Engineer: The target is holo-[acyl-carrier-protein] synthase from an unclassified Hydrogenobaculum: MLGIDIIKNIRIAKALERFGYHFLNRVYTEYEINLCKMNVECLSGRFAAKEASIKAFSFLSIRRFSFRDFEVVKSKNGIPELRIKDAYINDFLKAQKLKPFISISHEKEFSVAVCYITKEERIC

The starting minibinder, our first reference, is: SDSEIRIAAALLEQVMRLLKKASEEGMDEKEIRTLIMKEFGTPEQPSYFDIIEKELEEEEEMEEEEEKEKEEG

Structure prediction before any mutation:
Amino acid sequence: MLGIDIIKNIRIAKALERFGYHFLNRVYTEYEINLCKMNVECLSGRFAAKEASIKAFSFLSIRRFSFRDFEVVKSKNGIPELRIKDAYINDFLKAQKLKPFISISHEKEFSVAVCYITKEERIC
Amino acid sequence: SDSEIRIAAALLEQVMRLLKKASEEGMDEKEIRTLIMKEFGTPEQPSYFDIIEKELEEEEEMEEEEEKEKEEG
């Protein structure tokens, strides 16, 4: 199950300028706002990752997802990781032996992200 | 596991190569998104950014109308 999305960084910058915290609070969690502050690249990458995750999770047909259902955290190694905020969805993934993986990259004008949901294979 | 992380990174790398080529050819964001979705077999979906932006614009308009009514009333 695969989701991909892109966003122009300038679109995020314009939304921040016009809407400020109304935009931030609609899309991002407190953790993400504290991590990124007003950094456009950080916010844009997470926007793309959350949108890619909504697309990937839509294949599971559980319910509609929103941006705040997902949280992009920074691991100890500095690698972005996807955290799901809903306990029912976490329990569902565990029961189905599914795990989401994200990757984020930036290219001049764009932020790009992938969300890949796959079965965790055998415990051997 | 490490193999799944590498699969996601490899997929992203393929997307980045396509994006770079398409951008150099002068394609805009909408055209590039459509190309990526065709190439990787992902479904087209409306941009959630456009939806959020429209909702925030509508909220501003309602707040302005409420302020105007208070001043006149």
């Amino acid at each position: 199950m695969l989701g991909i999305d892109i966003i122009k960084n300038i679109r995020i910058a314009k939304a921040l300028e016009r809407f400020g915290y109304h935009f931030l609070n609609r899309v991002y969690t407190e953790y993400e706002i504290n991590l990124c502050k007003m950094n456009v690249e950080c916010l844009s990458g997470r926007f793309a990752a959350k949108e890619a995750s909504i697309k990937a999770f839509s294949f599971l047909s559980i319910r509609r997802f929103s941006f705040r259902d997902f949280e992009v955290v920074k691991s100890k190694n500095g690698i972005p990781e996807l955290r799901i905020k809903d306990a029912y969805i976490n329990d569902f993934l565990k029961a189905q032996k599914l795990k989401p993986f994200i990757s984020i990259s930036h290219e001049k004008e764009f932020s790009v992200a992938v969300c890949y949901i796959t079965k965790e294979e055998r415990i051997c | 596991s490490d193999s799944e992380i590498r699969i996601a990174a490899a997929l992203l790398e393929q997307v980045m190569r396509l994006l770079k080529k398409a951008s150099e050819e002068g394609m805009d964001e909408k055209e590039i998104r459509t190309l990526i979705m065709k190439e990787f077999g992902t479904p087209e979906q409306p941009s959630y950014f456009d939806i959020i932006e429209k909702e925030l614009e509508e909220e501003e308009e309602m707040e302005e109308e409420e302020e105007k009514e208070k001043e006149e009333g």

Where does it sit?

Analyst: Binder helices 1 and 2 cover the target's strands, a loop crosses target L2 and I4, and helix 3 lies against target helices rich in phenylalanine and arginine. All structures and binding effects here are computed, not measured.

Engineer: Binder L19, in helix 1, rests on target F110. What does L19S do?

Analyst: Predicted affinity is about unchanged, so the reference stays. Serine still meets F110, suggesting that this contact does not need leucine's bulk.

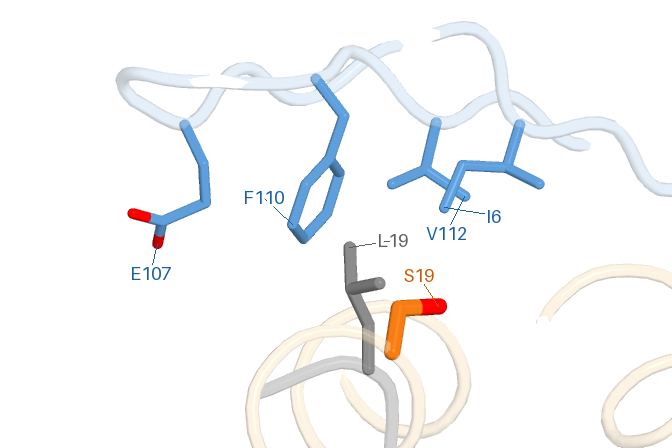
L19S with target I6, E107, F110 and V112: old side chain gray, new one orange, target residues blue. The close-ups each come from a single predicted structure, whose polar contacts are dashed; a bond that most other predictions lack is treated as absent in the text.

Engineer: And A8I+E57D? Binder A8 grazes the target strands around F101 and Y116, while E57 touches target F19 and pairs with R18.

Analyst: The mutant comes out level and is set aside. Isoleucine fits more closely against those strands, while the shorter aspartate keeps only the salt bridge. Opposing effects could be cancelling.

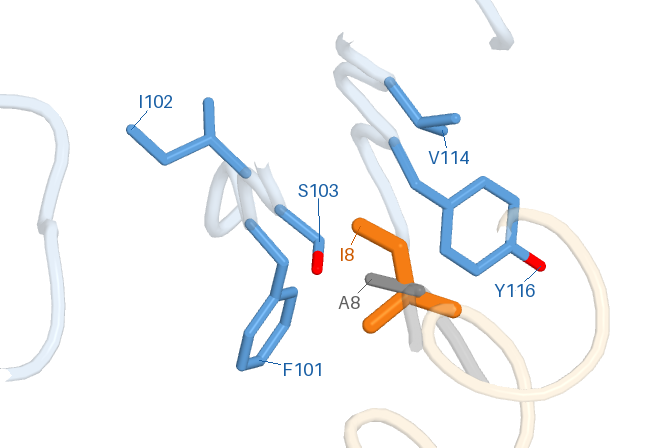
A8I with target F101, I102, S103, V114 and Y116.

Engineer: In helix 2, binder R33 pairs with target D5 and hydrogen-bonds to the I6 backbone. What about R33K?

Analyst: The predicted effect is neutral. Lysine loses the hydrogen bond but keeps the salt bridge, so a positive charge may suffice.

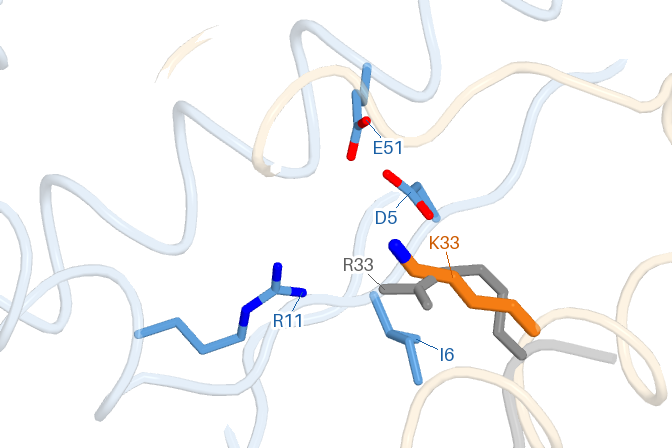
R33K with target D5, I6, R11 and E51.

Engineer: Binder R17 has no steady target contact. Does R17K matter?

Analyst: Not in the prediction. Lysine finds no partner either, and preserves the charge.

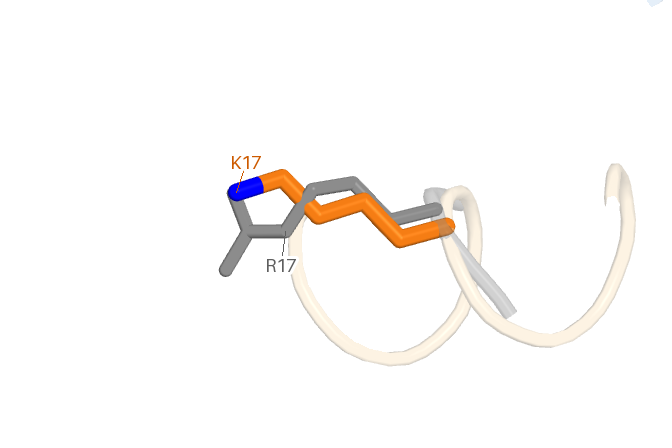
R17K, with no target residue close enough to draw.

Engineer: How does A9Q+V15F fare? In helix 1, A9 skims target S103, and V15 sits against target I4 and V112.

Analyst: It comes out behind in the prediction and is dropped. Glutamine still only skims S103, while phenylalanine adds target I6. Elsewhere, binder Y48 loses its backbone hydrogen bond to target E51. The ring may shift the binder, though neither substitution is isolated.

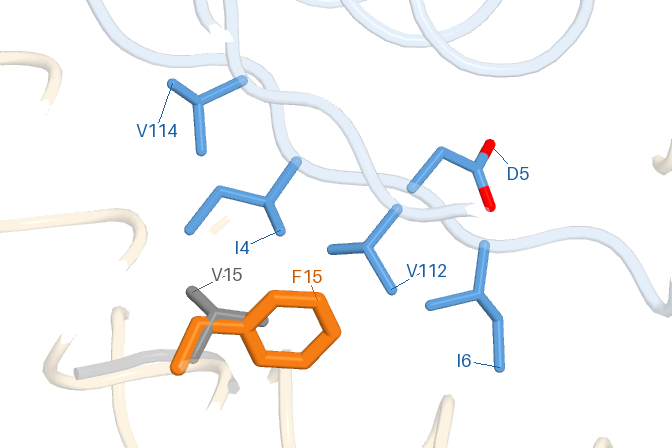
V15F with target I4, D5, I6, V112 and V114.

Engineer: Binder L12, in helix 1, lies across target S103 to S105 and V112 to V114. What happens with L12V?

Analyst: Predicted affinity increases, and this mutant becomes the reference. Valine covers the same residues, while binder E13 gains a hydrogen bond to target S105, M16 reaches target H106, and M37 reaches target I4. A shorter side chain probably lets the helix settle closer to the strands.

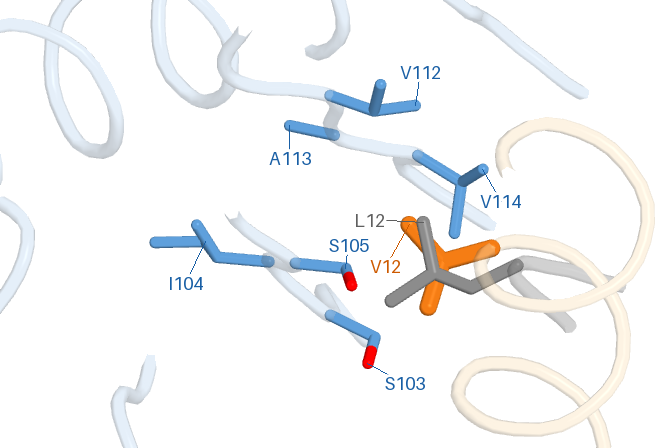
L12V with target S103 to S105 and V112 to V114.

Engineer: Binder E29, in helix 2, touches target K8 and F110 and forms a salt bridge with R11. What about E29Y?

Analyst: That is a predicted loss, so glutamate stays. Tyrosine trades the salt bridge for hydrogen bonds to the backbone of target I6 and K8, and binder I32 loses contact with target I6 and F110. In this reference, accommodating the ring may cost more than its new bonds return.

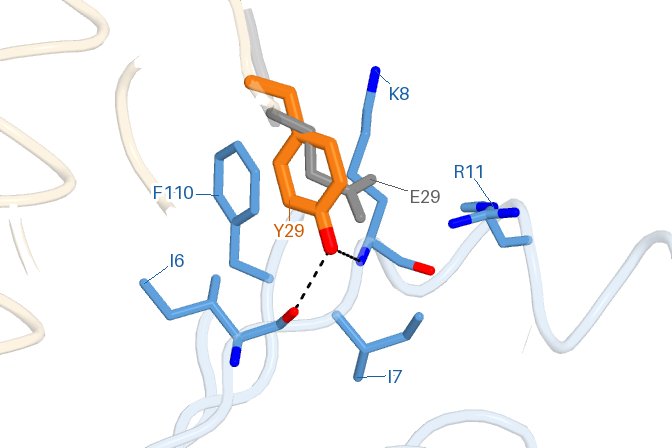
E29Y with target I6, I7, K8, R11 and F110.

Engineer: And A9Q+E29R, changing both the light contact with target S103 and the partner of target R11?

Analyst: The predicted effect is strongly negative. Glutamine remains marginal, while arginine loses glutamate's contacts and puts a positive charge beside R11. Repulsion is the likely cause, although A9Q appears in both this and an earlier losing mutant and may contribute.

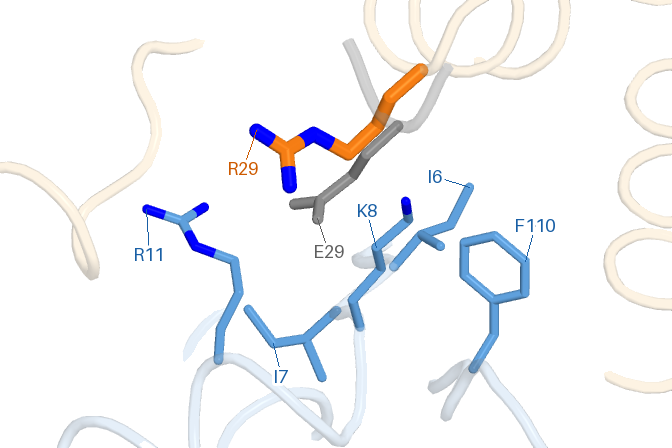
E29R with target I6, I7, K8, R11 and F110.

Engineer: What does I5Q+T42V do? Binder I5, in helix 1, leans on target F101, and T42, in the loop, on target L2 and I4.

Analyst: It comes out ahead in the prediction, so both substitutions join L12V in the reference. Glutamine exchanges the F101 contact for a hydrogen bond to the backbone of target I102. Valine keeps threonine's neighbours, replacing a hydroxyl with a methyl that should suit their nonpolar side chains. Either change, or both, could be responsible.

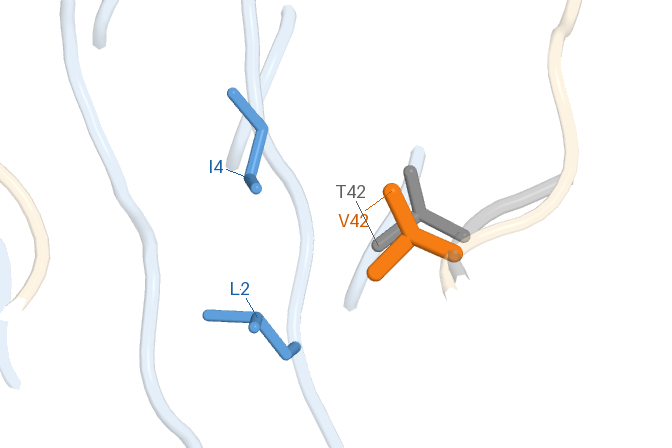
T42V with target L2 and I4.

Engineer: Binder I32 now only brushes target F110, and V42 covers target L2 and I4. What about I32L+V42Y?

Analyst: Predicted affinity decreases sharply, and the reference stands. Leucine meets F110 more fully. Tyrosine hydrogen-bonds to the L2 backbone and reaches target F59, which binder P43 loses. The ring may crowd the loop, but I32L cannot be excluded as a cause.

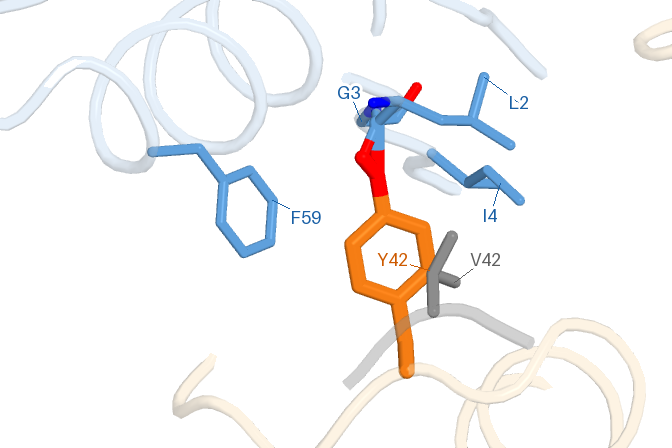
V42Y with target L2, G3, I4 and F59.

Engineer: And A9D+I52L? Binder A9 lies at the edge of target S103, and I52, in helix 3, nestles against target V27, F47 and F67.

Analyst: The prediction is about even. Aspartate hydrogen-bonds to S103, and leucine moves over to target F23 and R26. Exchanging one patch for another may leave little net change.

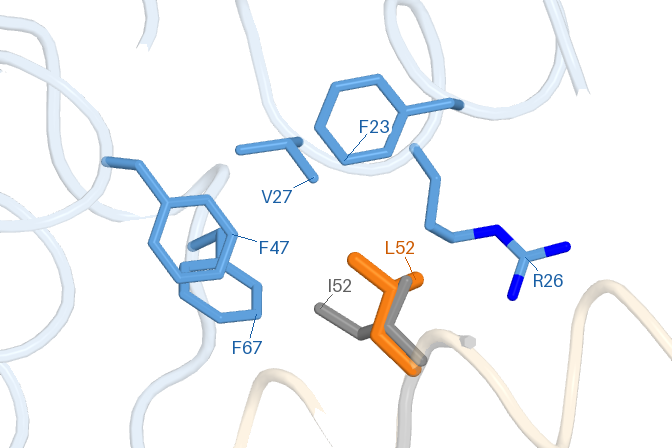
I52L with target F23, R26, V27, F47 and F67.

Engineer: F49I+I52L combines that substitution with one at binder F49, which sits among target I7, R11, I12, A15, F23 and F47. What follows?

Analyst: Neither a predicted gain nor a loss. Isoleucine gives up I12, A15 and F23, while leucine again takes F23 and R26. A new salt bridge from binder E53 to target R11 may compensate.

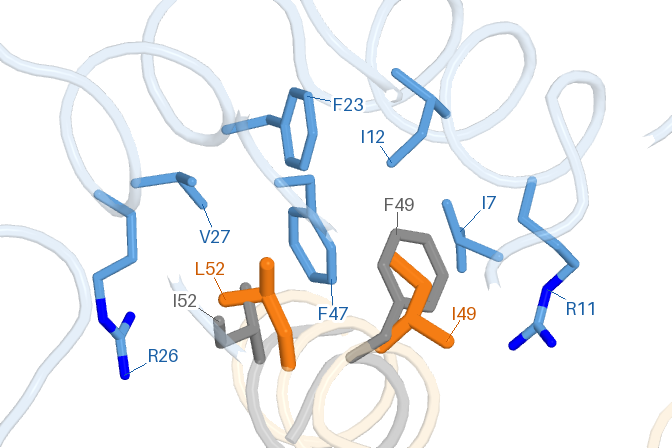
F49I+I52L with target I7, R11, I12, F23, R26, V27 and F47.

Engineer: Binder Q45, in the loop, touches target K55, while binder K68 has no lasting contact. How does Q45R+K68G compare?

Analyst: It ties with the reference in the prediction. Arginine keeps K55 and hydrogen-bonds to target S58, and glycine makes no steady contact. The added bond may do little more than replace one to water.

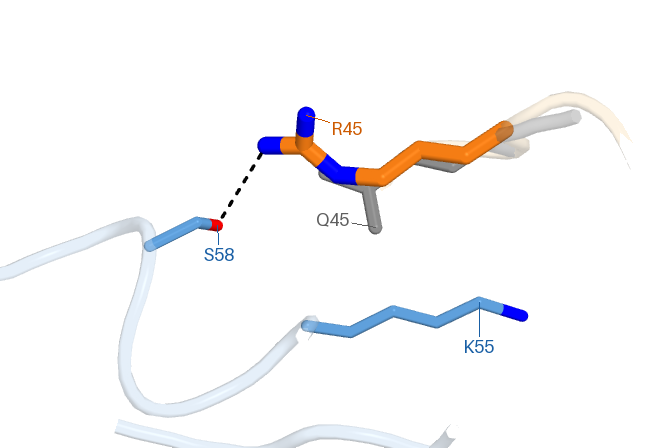
Q45R with target K55 and S58.

Engineer: What about F49I+K70P? Binder F49 occupies the pocket by target F47, and binder K70 is off the interface.

Analyst: Predicted affinity holds steady. Isoleucine loses target I12 and A15, and binder E53 again pairs with target R11, perhaps making up the difference. Proline disrupts helices, but here it is probably too near the chain's end to matter.

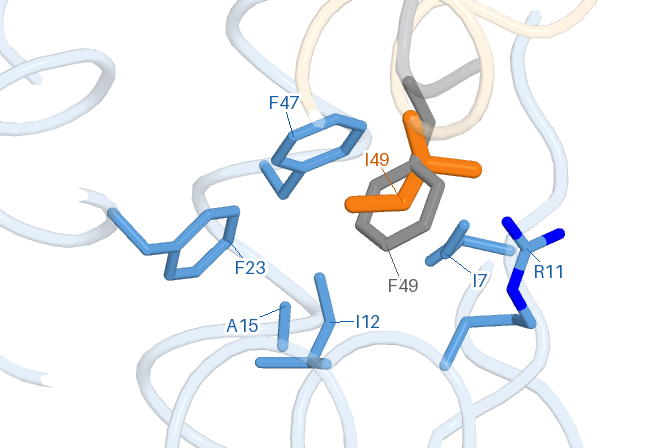
F49I with target I7, R11, I12, A15, F23 and F47.

Engineer: Binder E60, in helix 3, forms a salt bridge with target R18. What does E60M change?

Analyst: Little, in predicted affinity. Methionine lies against target F19 instead. That nonpolar contact may offset the lost bridge, especially as binder E57 also pairs with R18.

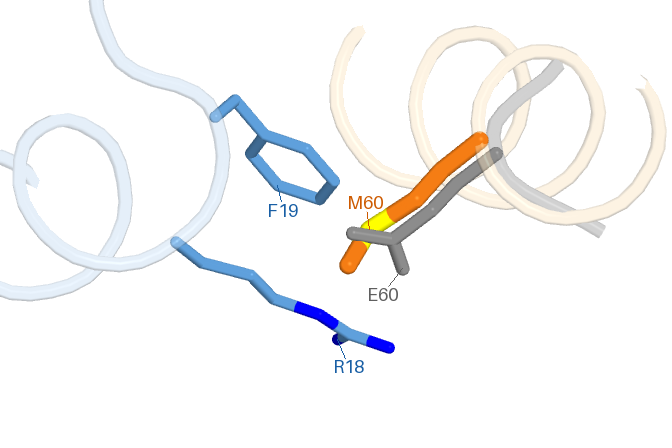
E60M with target R18 and F19.

Engineer: And E29Y+E67V? Binder E29 still meets target K8, R11 and F110, while binder E67 has no steady partner.

Analyst: The predicted effect is neutral. Tyrosine loses the salt bridge and hydrogen-bonds to the backbone of target I6, and valine stays off the interface. Binder I32 has already lost the contacts that E29Y disrupts in the earlier reference, which may explain the milder outcome, though E67V complicates the comparison.

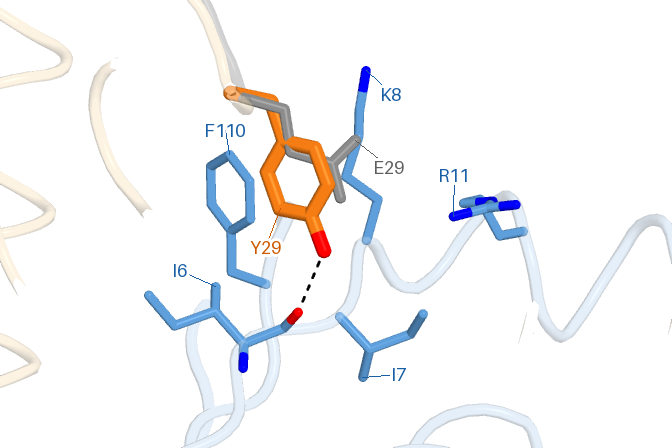
E29Y with target I6, I7, K8, R11 and F110.

Engineer: Binder L11, in helix 1, contacts target V114. How does L11K fare?

Analyst: It comes out level in the prediction. Lysine touches target L2, V114 and Y116, its long hydrocarbon stem presumably standing in for leucine.

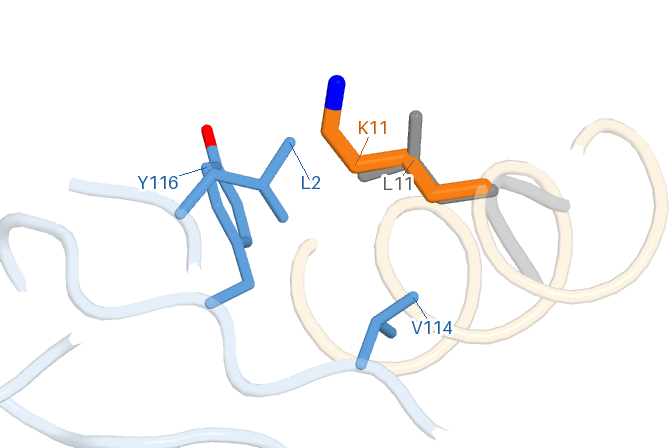
L11K with target L2, V114 and Y116.

Engineer: What about I52L+K68G? Binder I52 meets target V27, F47 and F67, and binder K68 is free of the target.

Analyst: There is no clear predicted change. Leucine again shifts to target F23 and R26, apparently an equivalent fit. Binder E29 loses its bridge to target R11 as binder E53 gains one, suggesting that either acid can serve.

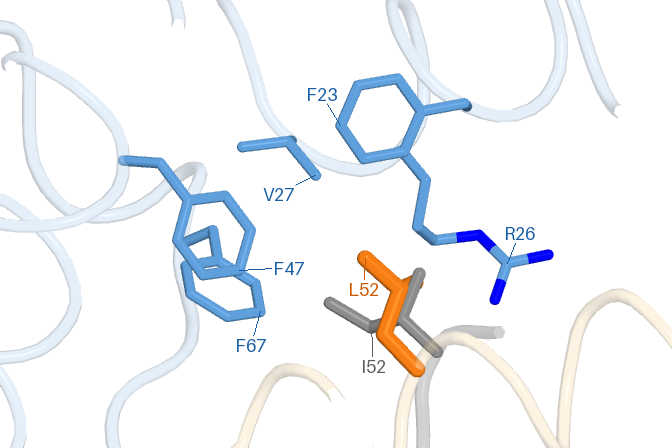
I52L with target F23, R26, V27, F47 and F67.

Engineer: Binder E53, in helix 3, makes only glancing contact with target R11 and F19. What does E53Q do?

Analyst: Predicted affinity stays about the same. Glutamine settles against F19, and the charge is probably dispensable while binder E29 and D50 pair with R11.

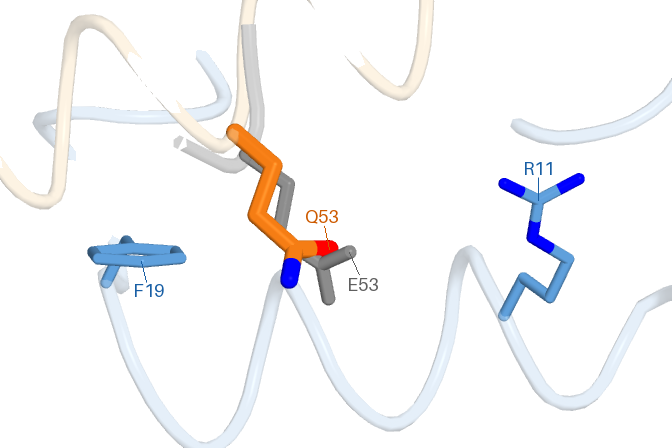
E53Q with target R11 and F19.

Engineer: Which design is best overall?

Analyst: I5Q+L12V+T42V, with a large predicted gain over the start: SDSEQRIAAALVEQVMRLLKKASEEGMDEKEIRTLIMKEFGVPEQPSYFDIIEKELEEEEEMEEEEEKEKEEG

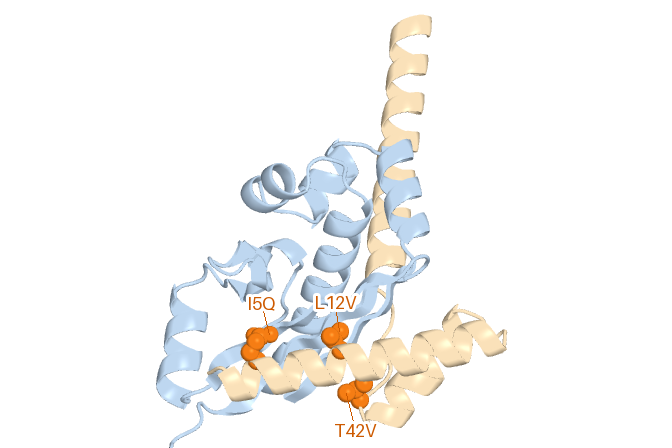
The final complex, with the target pale blue, the binder pale orange and the substituted side chains as orange spheres.

Engineer: What does this target want from a binder?

Analyst: Along the target's strands, the predictions favor a close nonpolar fit: compact V12 on the binder, supported by V15, M16, I36 and F40, with R33 pairing with target D5. They also favor binder Q5 and V42 together, supplying a hydrogen bond to the target backbone and a small hydrophobic contact in the loop.

On binder helix 3, Y48, F49, I52 and L56 cover the target's aromatic patch, although isoleucine at 49 and leucine at 52 are tolerated. Binder acids meet the surrounding arginines: E29 and D50 at target R11, E55 and E59 at target R26, and E57 and E60 at target R18. Several of these positions are never varied, so their importance is inferred from contacts alone.

The predictions argue against a positive charge at binder position 29 and large rings at 15 or 42, though each warning comes from a double mutant. Tyrosine at 29 is neutral at best. Extra contacts alone often bring no predicted gain, so a side chain should also be judged by what it does to its neighbours' fit.